# Varying a minibinder against a bacterial pyrophosphokinase

The target was 2-amino-4-hydroxy-6-hydroxymethyldihydropteridine pyrophosphokinase from Alphaproteobacteria.

Target sequence: MNRTSILIGIGANLSPDGYATPREGCEAAIASLADLGIDVVAVSPWYETAPVPVSDQPWFNNAVIAATTSMSAADALAALHRVEARFGRIRTVRNAARVLDLDLLDYGGLTYDDDNISIPHPRLHERAFVLLPMRDVAPGYSHPVSGLGIDDLIAALPGDQQIRKAD

Starting minibinder: MSPEEFERYLAYVERKLGEATDEDMQEFLRYLLRNARTDLRARLLMEAWARMNPAPQLRVAQRFVAQERAAAQ

Modelled complex:
């Protein structure tokens, strides 16, 4: 009655303070979700993706997390922002850009489109680094507005996205 | 999507309707032309469909029409 299935995107290309690799930072962030009321059900395989726009930044590590929560979408998003803040610092960058991103990709199949929250993200259907790992953990996903299933969304991806599944 | 991209997709859909021989494809493309300016579902369907290769284009059109017929009963 009060548990909602959610999908969360995670991405990082830098190691947070205290971690040797971006992947280890992501794994610690995922492990912290339970303390904030987000119960992880599955984590996709990891993907490596080139930065967009093209730059000298390291490639990103991306995955999608299937989880459940009893929180509202707004409270779940706030919890994700707190995890980003905790894991988002690098000592060598003043006012650093986020080291680790967490995105609320789906909340119970509902749509949110206001100034504070957009679920699904307006460009989700364009992003291989979201759709490919999403297929791995949620093969039955359908876009809540278009009704397109995950395989159709992938068939419509714009070209030239450099992405590979990590070993 | 920019207004320029939107108009290019509409022009592409109009051309494909003129070329289409499959009746489900024709019905789907008429739906897109009729609705994409005012209906977010139709706009997103058009954007995705226009990027697909021909085989998924046909599959999506046929599935859409089948779903619409089922909903009308």

All structures and binding effects described here came from computation rather than measurement.

## Helices 3 and 4 at the target surface

The first trial was L45F+R63P. The binder's L45, in helix 3, had rested against target L148, and its R63, in helix 4, had formed a salt bridge with target D152. Compared with the starting design, the variant showed a large loss of predicted affinity. It could not be placed reliably on the target. Proline removes the charge and tends to break helices, a plausible cause, though the bulkier phenylalanine may also have contributed.

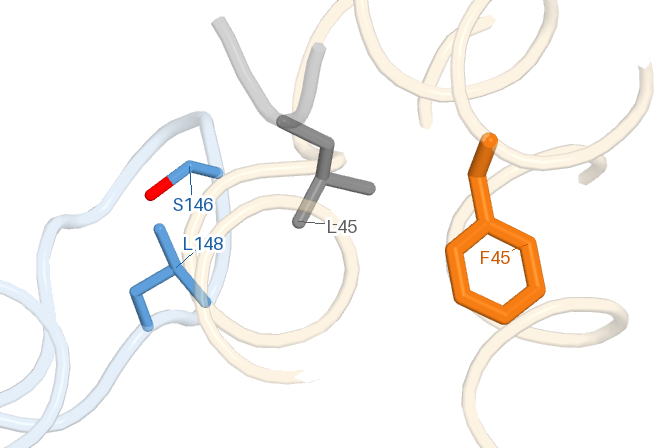
L45F overlaid on the earlier pose near target S146 and L148, with the old side chain gray, the new one orange and target residues blue. These views use one predicted model apiece and draw its polar contacts as dashes; only those that persist from model to model count as bonds in the text.

Next came R51Y+R59H+V60R. Binder R51 had paired with target E126 and lain against A156 and P158, while binder R59 and V60 had met target D152 through a salt bridge and packing, respectively. Per the model, the combination probably lowered affinity sharply. No dependable pose emerged. Removing two arginines that faced acidic residues may have hurt, as may crowding a long side chain into valine's place.

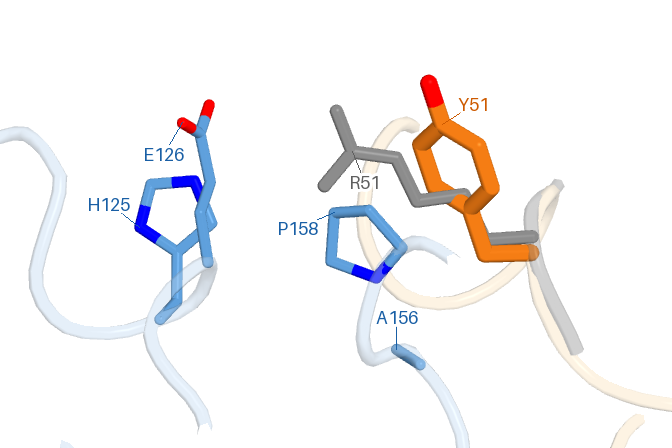
R51Y overlaid on the earlier pose, with target H125, E126, A156 and P158.

R51L changed only the arginine that had reached target E126, A156 and P158. It was predicted to make a much looser binder than the current lead, still the starting design. Leucine touched only target A156, and binder E47 lost its hydrogen bond to target H125. Position 51 seemed to need arginine's reach and positive tip, which may also have steadied the neighbouring contact.

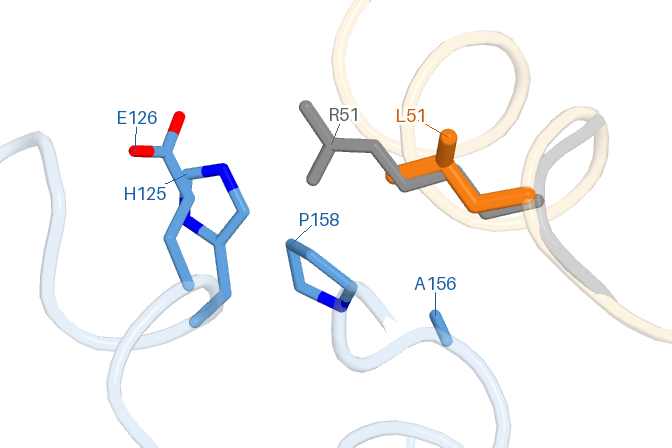
R51L beside target H125, E126, A156 and P158.

L40Q+L45H+R51W replaced the same arginine along with two binder leucines that had lain against target V145 and L148. Relative to the current lead, computed affinity fell steeply. The model found no convincing arrangement of the pair. Polar side chains are generally poor partners for such greasy residues, and tryptophan cannot form a salt bridge, but the effects could not be separated.

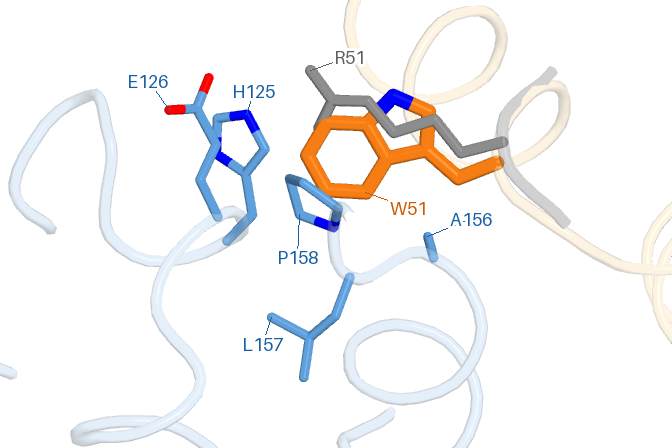
R51W overlaid on the earlier pose, with target H125, E126, A156, L157 and P158.

L44T altered another binder leucine that had leaned on target V145. According to the model, it probably weakened binding a great deal. Threonine still touched target V145 and also reached S146, so the contacts alone did not explain the drop. A short, partly polar side chain may have covered the valine less well, and threonine is also less comfortable in a helix.

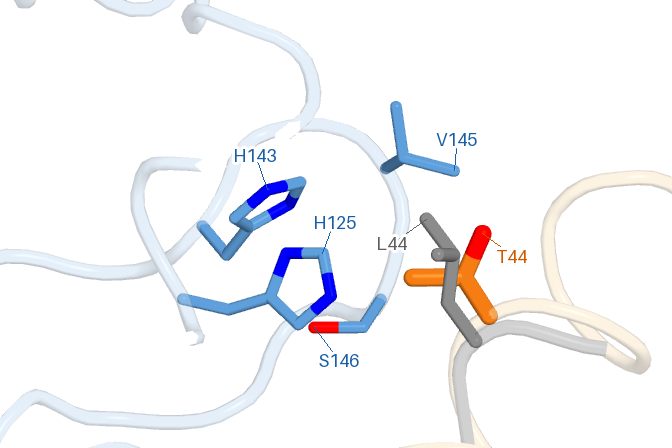
L44T beside target H125, H143, V145 and S146.

In L45D+R51W+V60I, the outgoing binder residues were the leucine on target L148, the arginine paired with target E126 and the valine against target D152. The result was expected to bind far more loosely than the current lead. Its position on the target was uncertain. A charge facing leucine and a missing salt bridge were both plausible costs, while the isoleucine's share remained unknown.

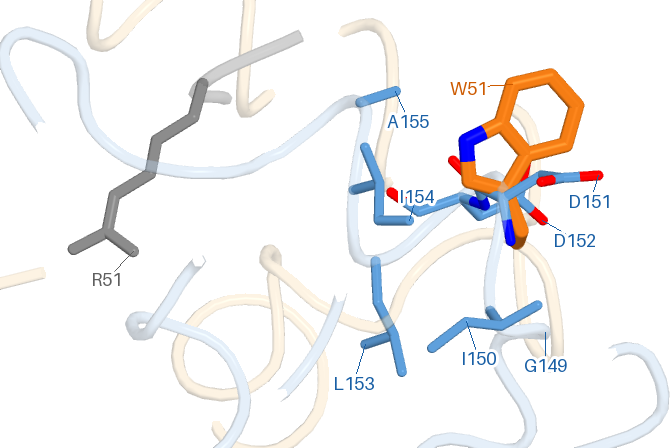
R51W overlaid on the earlier pose, with target residues G149 through A155.

## Helix 2, the connecting loop and helix 3

L32I+D39S changed a residue in binder helix 2 and another in the following loop, neither in steady contact with the target. Compared with the current lead, this binder showed a gain in predicted affinity, and both replacements were carried forward. The new residues made no lasting target contacts either. Any benefit was presumably indirect, perhaps through internal packing or the way serine capped the start of helix 3.

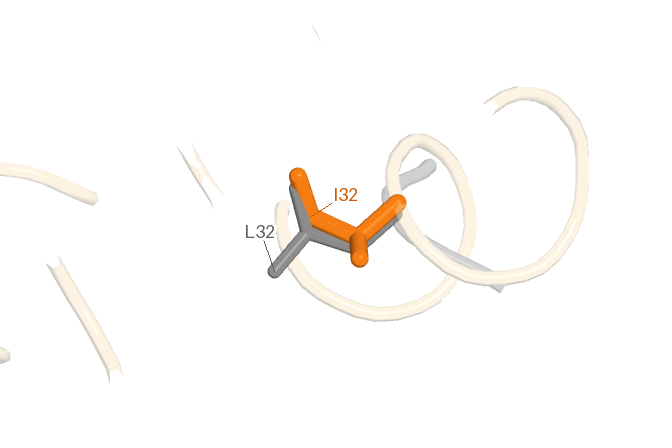
L32I, with no target residue near enough to be drawn.

E47Q removed the charge from a binder glutamate that had hydrogen-bonded to target H125 while sitting near the like-charged target E126. Per the model, it probably lowered affinity substantially. Glutamine formed hydrogen bonds to both target residues, and the pose shifted. Those contacts looked favourable and did not account for the loss. Perhaps glutamate's pairing with the histidine positioned the binder in a way that outweighed the nearby repulsion.

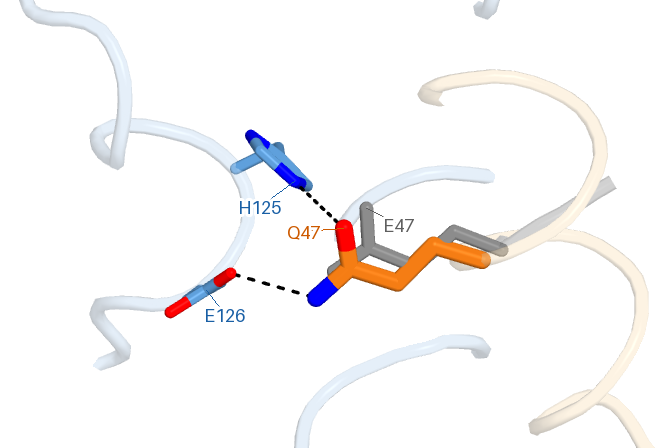
E47Q beside target H125 and E126.

R41F+L44S+E47L ran along helix 3, where binder R41 and L44 had pressed on target V145 and binder E47 had bonded to target H125. The prediction was a far looser binder than the current lead. No trustworthy pose was found. Serine offers little nonpolar surface and a leucine side chain cannot hydrogen-bond, so two attachment points may have weakened together.

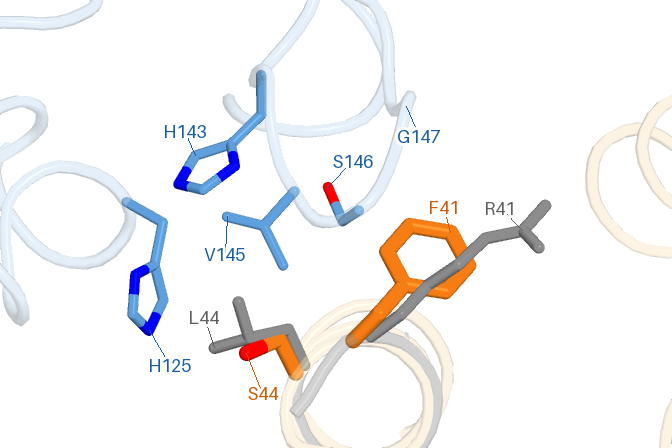
R41F+L44S overlaid on the earlier pose, with target H125, H143, V145, S146 and G147.

L45M+E47R+P56S followed. In the current lead, L45 lay against target S146 and L148, E47 bonded to target H125, and P56 grazed target A155. The variant showed a large loss of modelled affinity. Its R47 formed a salt bridge with target E126, but M45 only brushed the leucine's partners, and S56 remained marginal. Binder R51 and V60 also lost touch with target P158 and L148, respectively. The new charge pair apparently could not make up for poorer packing and the missing histidine bond.

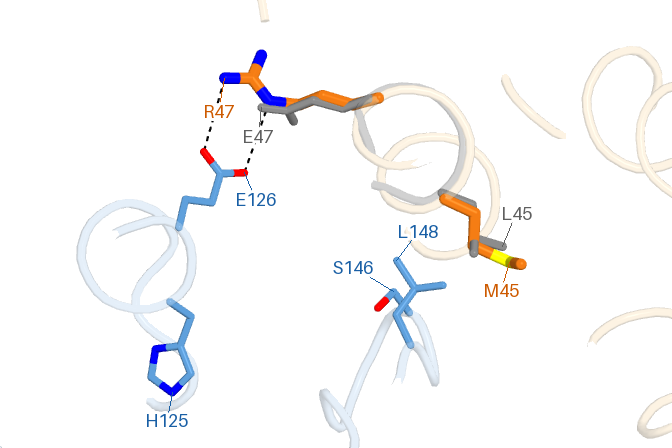
L45M+E47R beside target H125, E126, S146 and L148.

M46L+W49F+A50V changed three helix 3 residues that had no persistent target contact. The model indicated that they probably boosted affinity, and the variant became the current lead. None of the new side chains steadily engaged the target, but binder L44 gained contact with target S146, and binder R51 recovered the salt bridge to target E126 seen in the starting design. Together, the replacements may have seated the helix better.

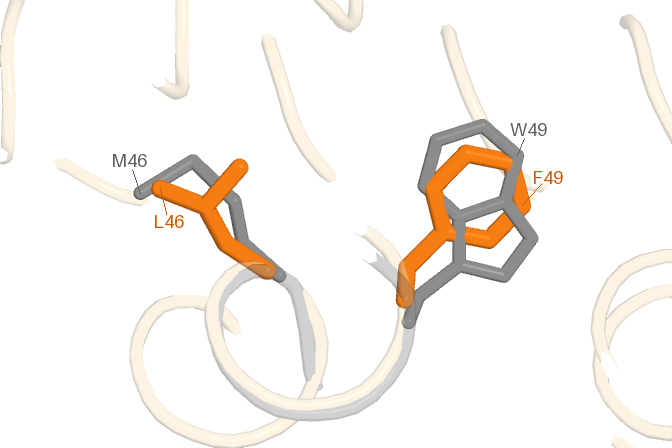
M46L+W49F, with no target residue near enough to be drawn.

## Around target D152 and along the helix 3 face

R59G removed a helix 4 side chain that had formed a salt bridge with target D152. It was predicted to make a tighter binder than the current lead and was kept. Glycine made no steady target contact, and binder V60 lost a contact with target L148, so the contacts offered no explanation. Because binder R63 also paired with target D152, a second arginine there may have been dispensable.

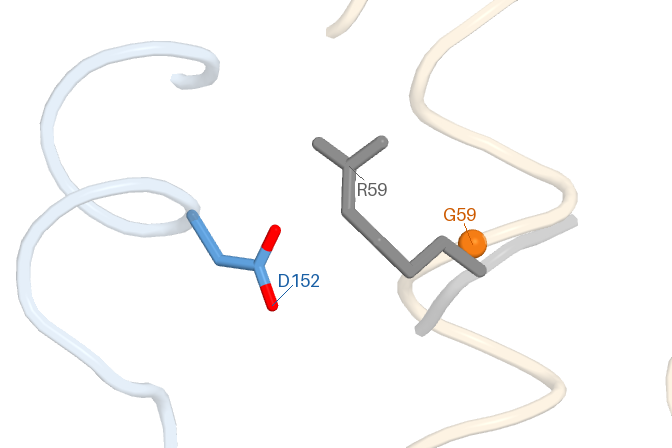
R59G beside target D152.

L40W+V60W put tryptophans where the binder's leucine had met target V145 and its valine had met target D152. Against the current lead, this binder showed a steep drop in predicted affinity. The model could not settle on a bound arrangement. One or both rings may have been too large for the space between the helices and the target.

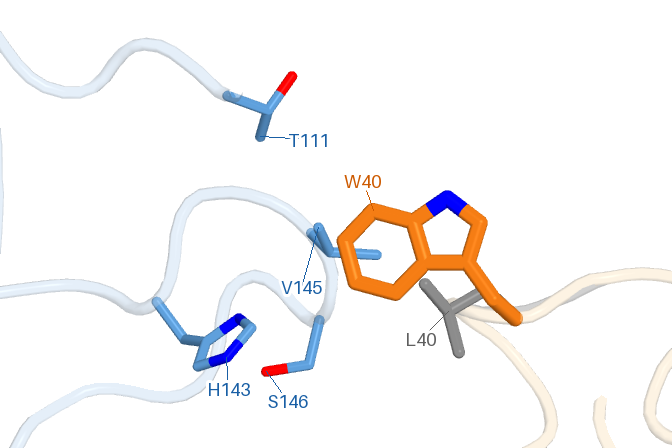
L40W overlaid on the earlier pose, with target T111, H143, V145 and S146.

L45D+V50A replaced the binder leucine on target L148 and restored alanine at position 50, which had no steady target contact. Per the model, the pair probably cut affinity severely. The binder adopted a different pose, with D45 hydrogen-bonded to target H121 and A50 still unengaged. Aspartate likely suited the nonpolar patch poorly, although undoing part of the earlier helix 3 change could also have mattered.

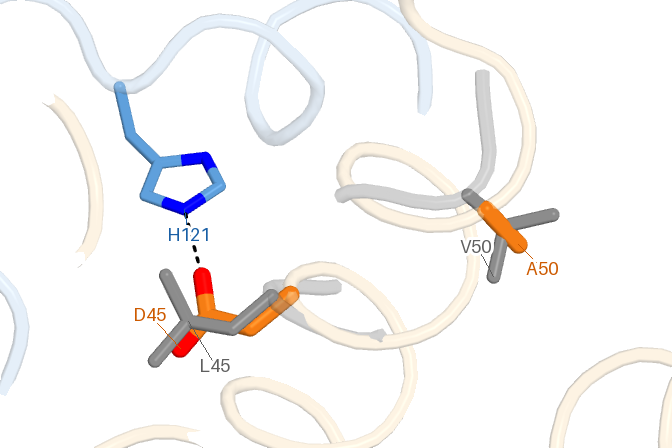
L45D+V50A near target H121, with the old binder overlaid on the new pose.

E47M put a nonpolar side chain in place of the glutamate that bonded to target H125 near E126. This likely made the binder looser than the current lead, according to the prediction. Methionine only skimmed the histidine, and binder R51, M52 and P56 lost their respective contacts with target A156, D152 and A155. The glutamate's hydrogen bond may therefore have helped hold that whole stretch in place.

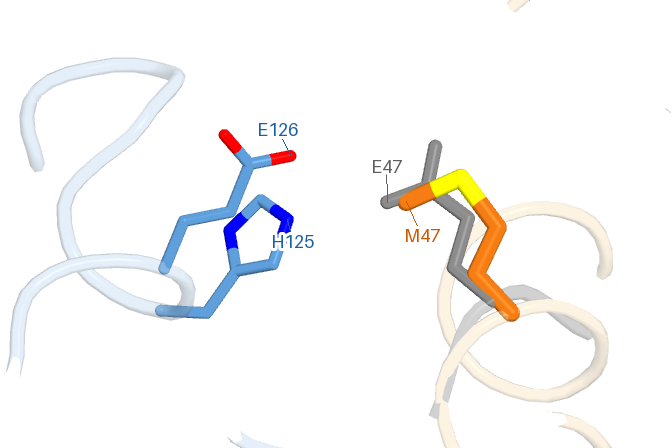
E47M beside target H125 and E126.

V60E changed the helix 4 valine that sat against target D152. Compared with the current lead, the variant suffered a large loss of computed affinity. It had no reliable pose from which to read contacts. The simplest inference was that a longer, negatively charged side chain fitted badly beside an aspartate, where compact, neutral valine had been accommodated.

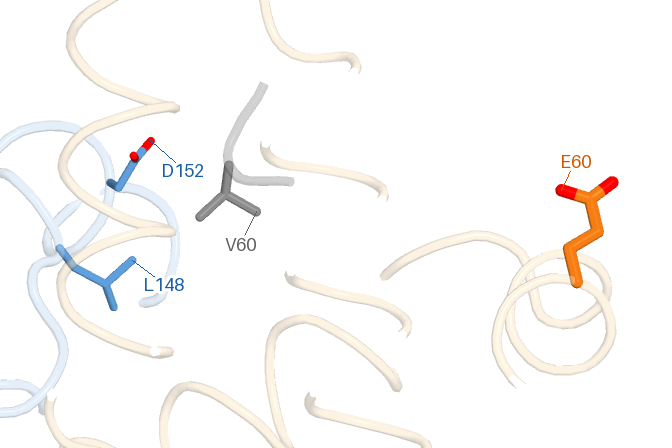
V60E overlaid on the earlier pose, with target L148 and D152.

## The target's helices and the V145 loop

R51L+M52A+V60H involved three binder contacts: R51 with target E126 and A156, the loop residue M52 with target D152, A155 and A156, and V60 with target D152. The model suggested that affinity probably fell a long way. The binder's placement was unresolved. R51L had already been costly alone in an earlier lead, so this trial could not establish what trimming the methionine or adding the histidine did.

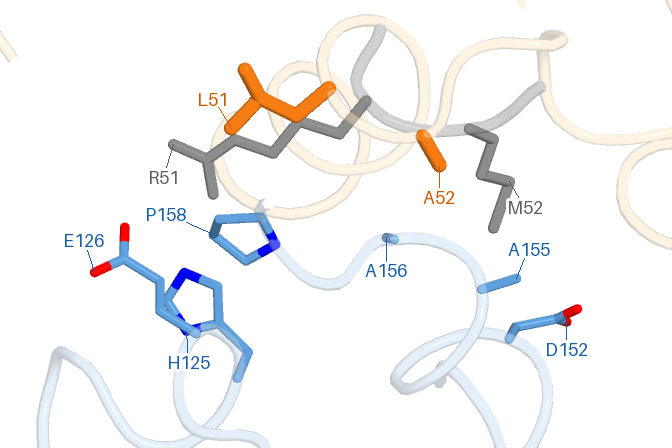
R51L+M52A overlaid on the earlier pose, with target H125, E126, D152, A155, A156 and P158.

E47G+Q67Y replaced two hydrogen-bonding binder residues, E47 facing target H125 and Q67, in helix 4, facing the backbone of target G147. The variant was expected to be a looser binder than the current lead. Neither new residue held a target contact. Binder R51 traded its salt bridge with target E126 for a bond to the backbone of A156 and contact with P158, while binder R41 left target S146. The rearranged arginine apparently did not compensate for the lost polar contacts.

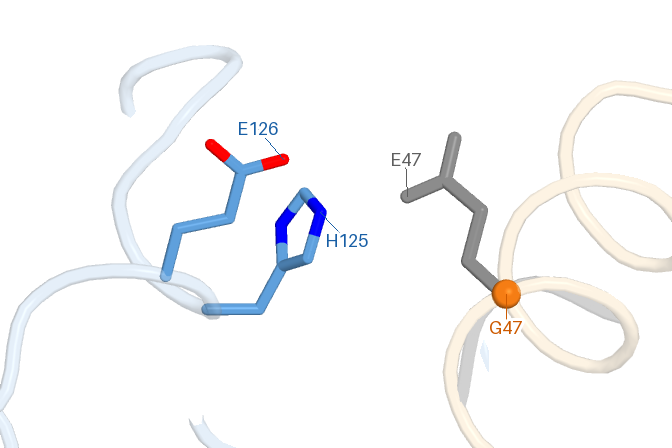
E47G beside target H125 and E126.

In L40Y+R41M+Q67M, binder L40 had touched target V145, R41 had touched target V145 and S146, and Q67 had bonded to the backbone of target G147. Relative to the current lead, the variant showed a large loss of predicted affinity. No credible pose resulted. All three positions faced the same target loop, so their combined change may have spoiled the fit around it.

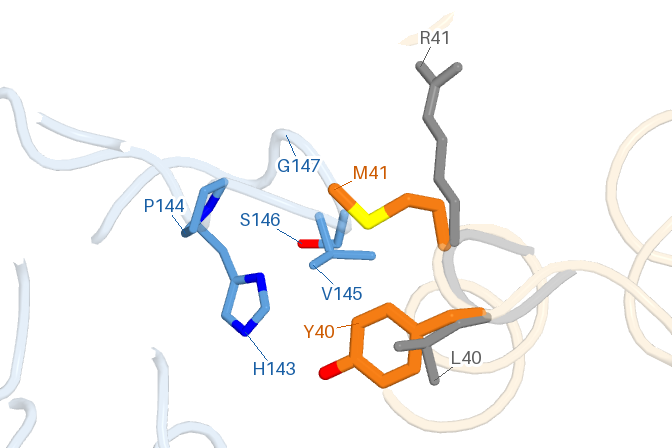
L40Y+R41M overlaid on the earlier pose, with target H143, P144, V145, S146 and G147.

## The interface as a whole

The best design overall carried L32I+D39S+M46L+W49F+A50V+R59G. It was predicted to bind far better than the starting design, and its interface was modelled with confidence.

Final minibinder: MSPEEFERYLAYVERKLGEATDEDMQEFLRYILRNARTSLRARLLLEAFVRMNPAPQLGVAQRFVAQERAAAQ

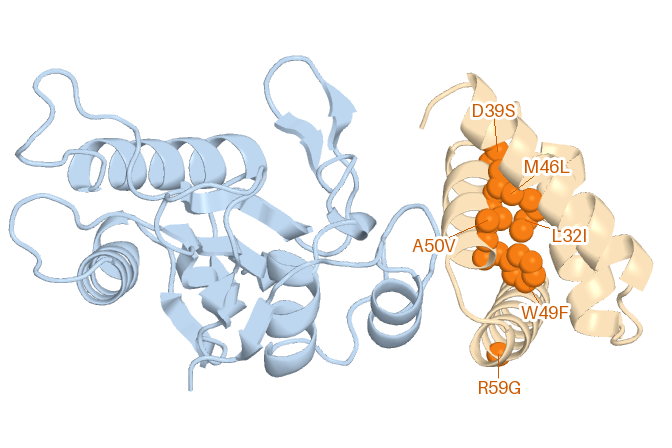
The final complex, with the target pale blue, the binder pale orange and side chains that differ from the start as orange spheres.

The predictions favored a binder that covered the target loop around V145 and L148 with leucines at positions 40, 44 and 45, flanked by R41 and by Q67 reaching the backbone of target G147. The evidence was most direct for L44, the only one of these replaced alone. Beside that patch, they favored glutamate at 47 for target H125 and arginine at 51 for target E126. Every variant that replaced either residue fared worse, even those that relieved the apparent repulsion between the two glutamates.

Along the target helix bearing D152, A155 and A156, the preferred design used M52, P56 and a small, neutral V60 for packing, with R63 supplying the salt bridge. A second arginine at 59 was not needed. All the retained replacements ended up without steady target contacts, which suggested that the predicted gains came from how the binder supported its interface.

The changes to avoid, by these predictions, were a short polar residue at 44, a negative charge at 60, and the loss of E47 or R51. Aromatic or polar residues at 40 and 45 and bulkier ones at 60 also fared poorly, though that warning rests mainly on trials with several replacements at once.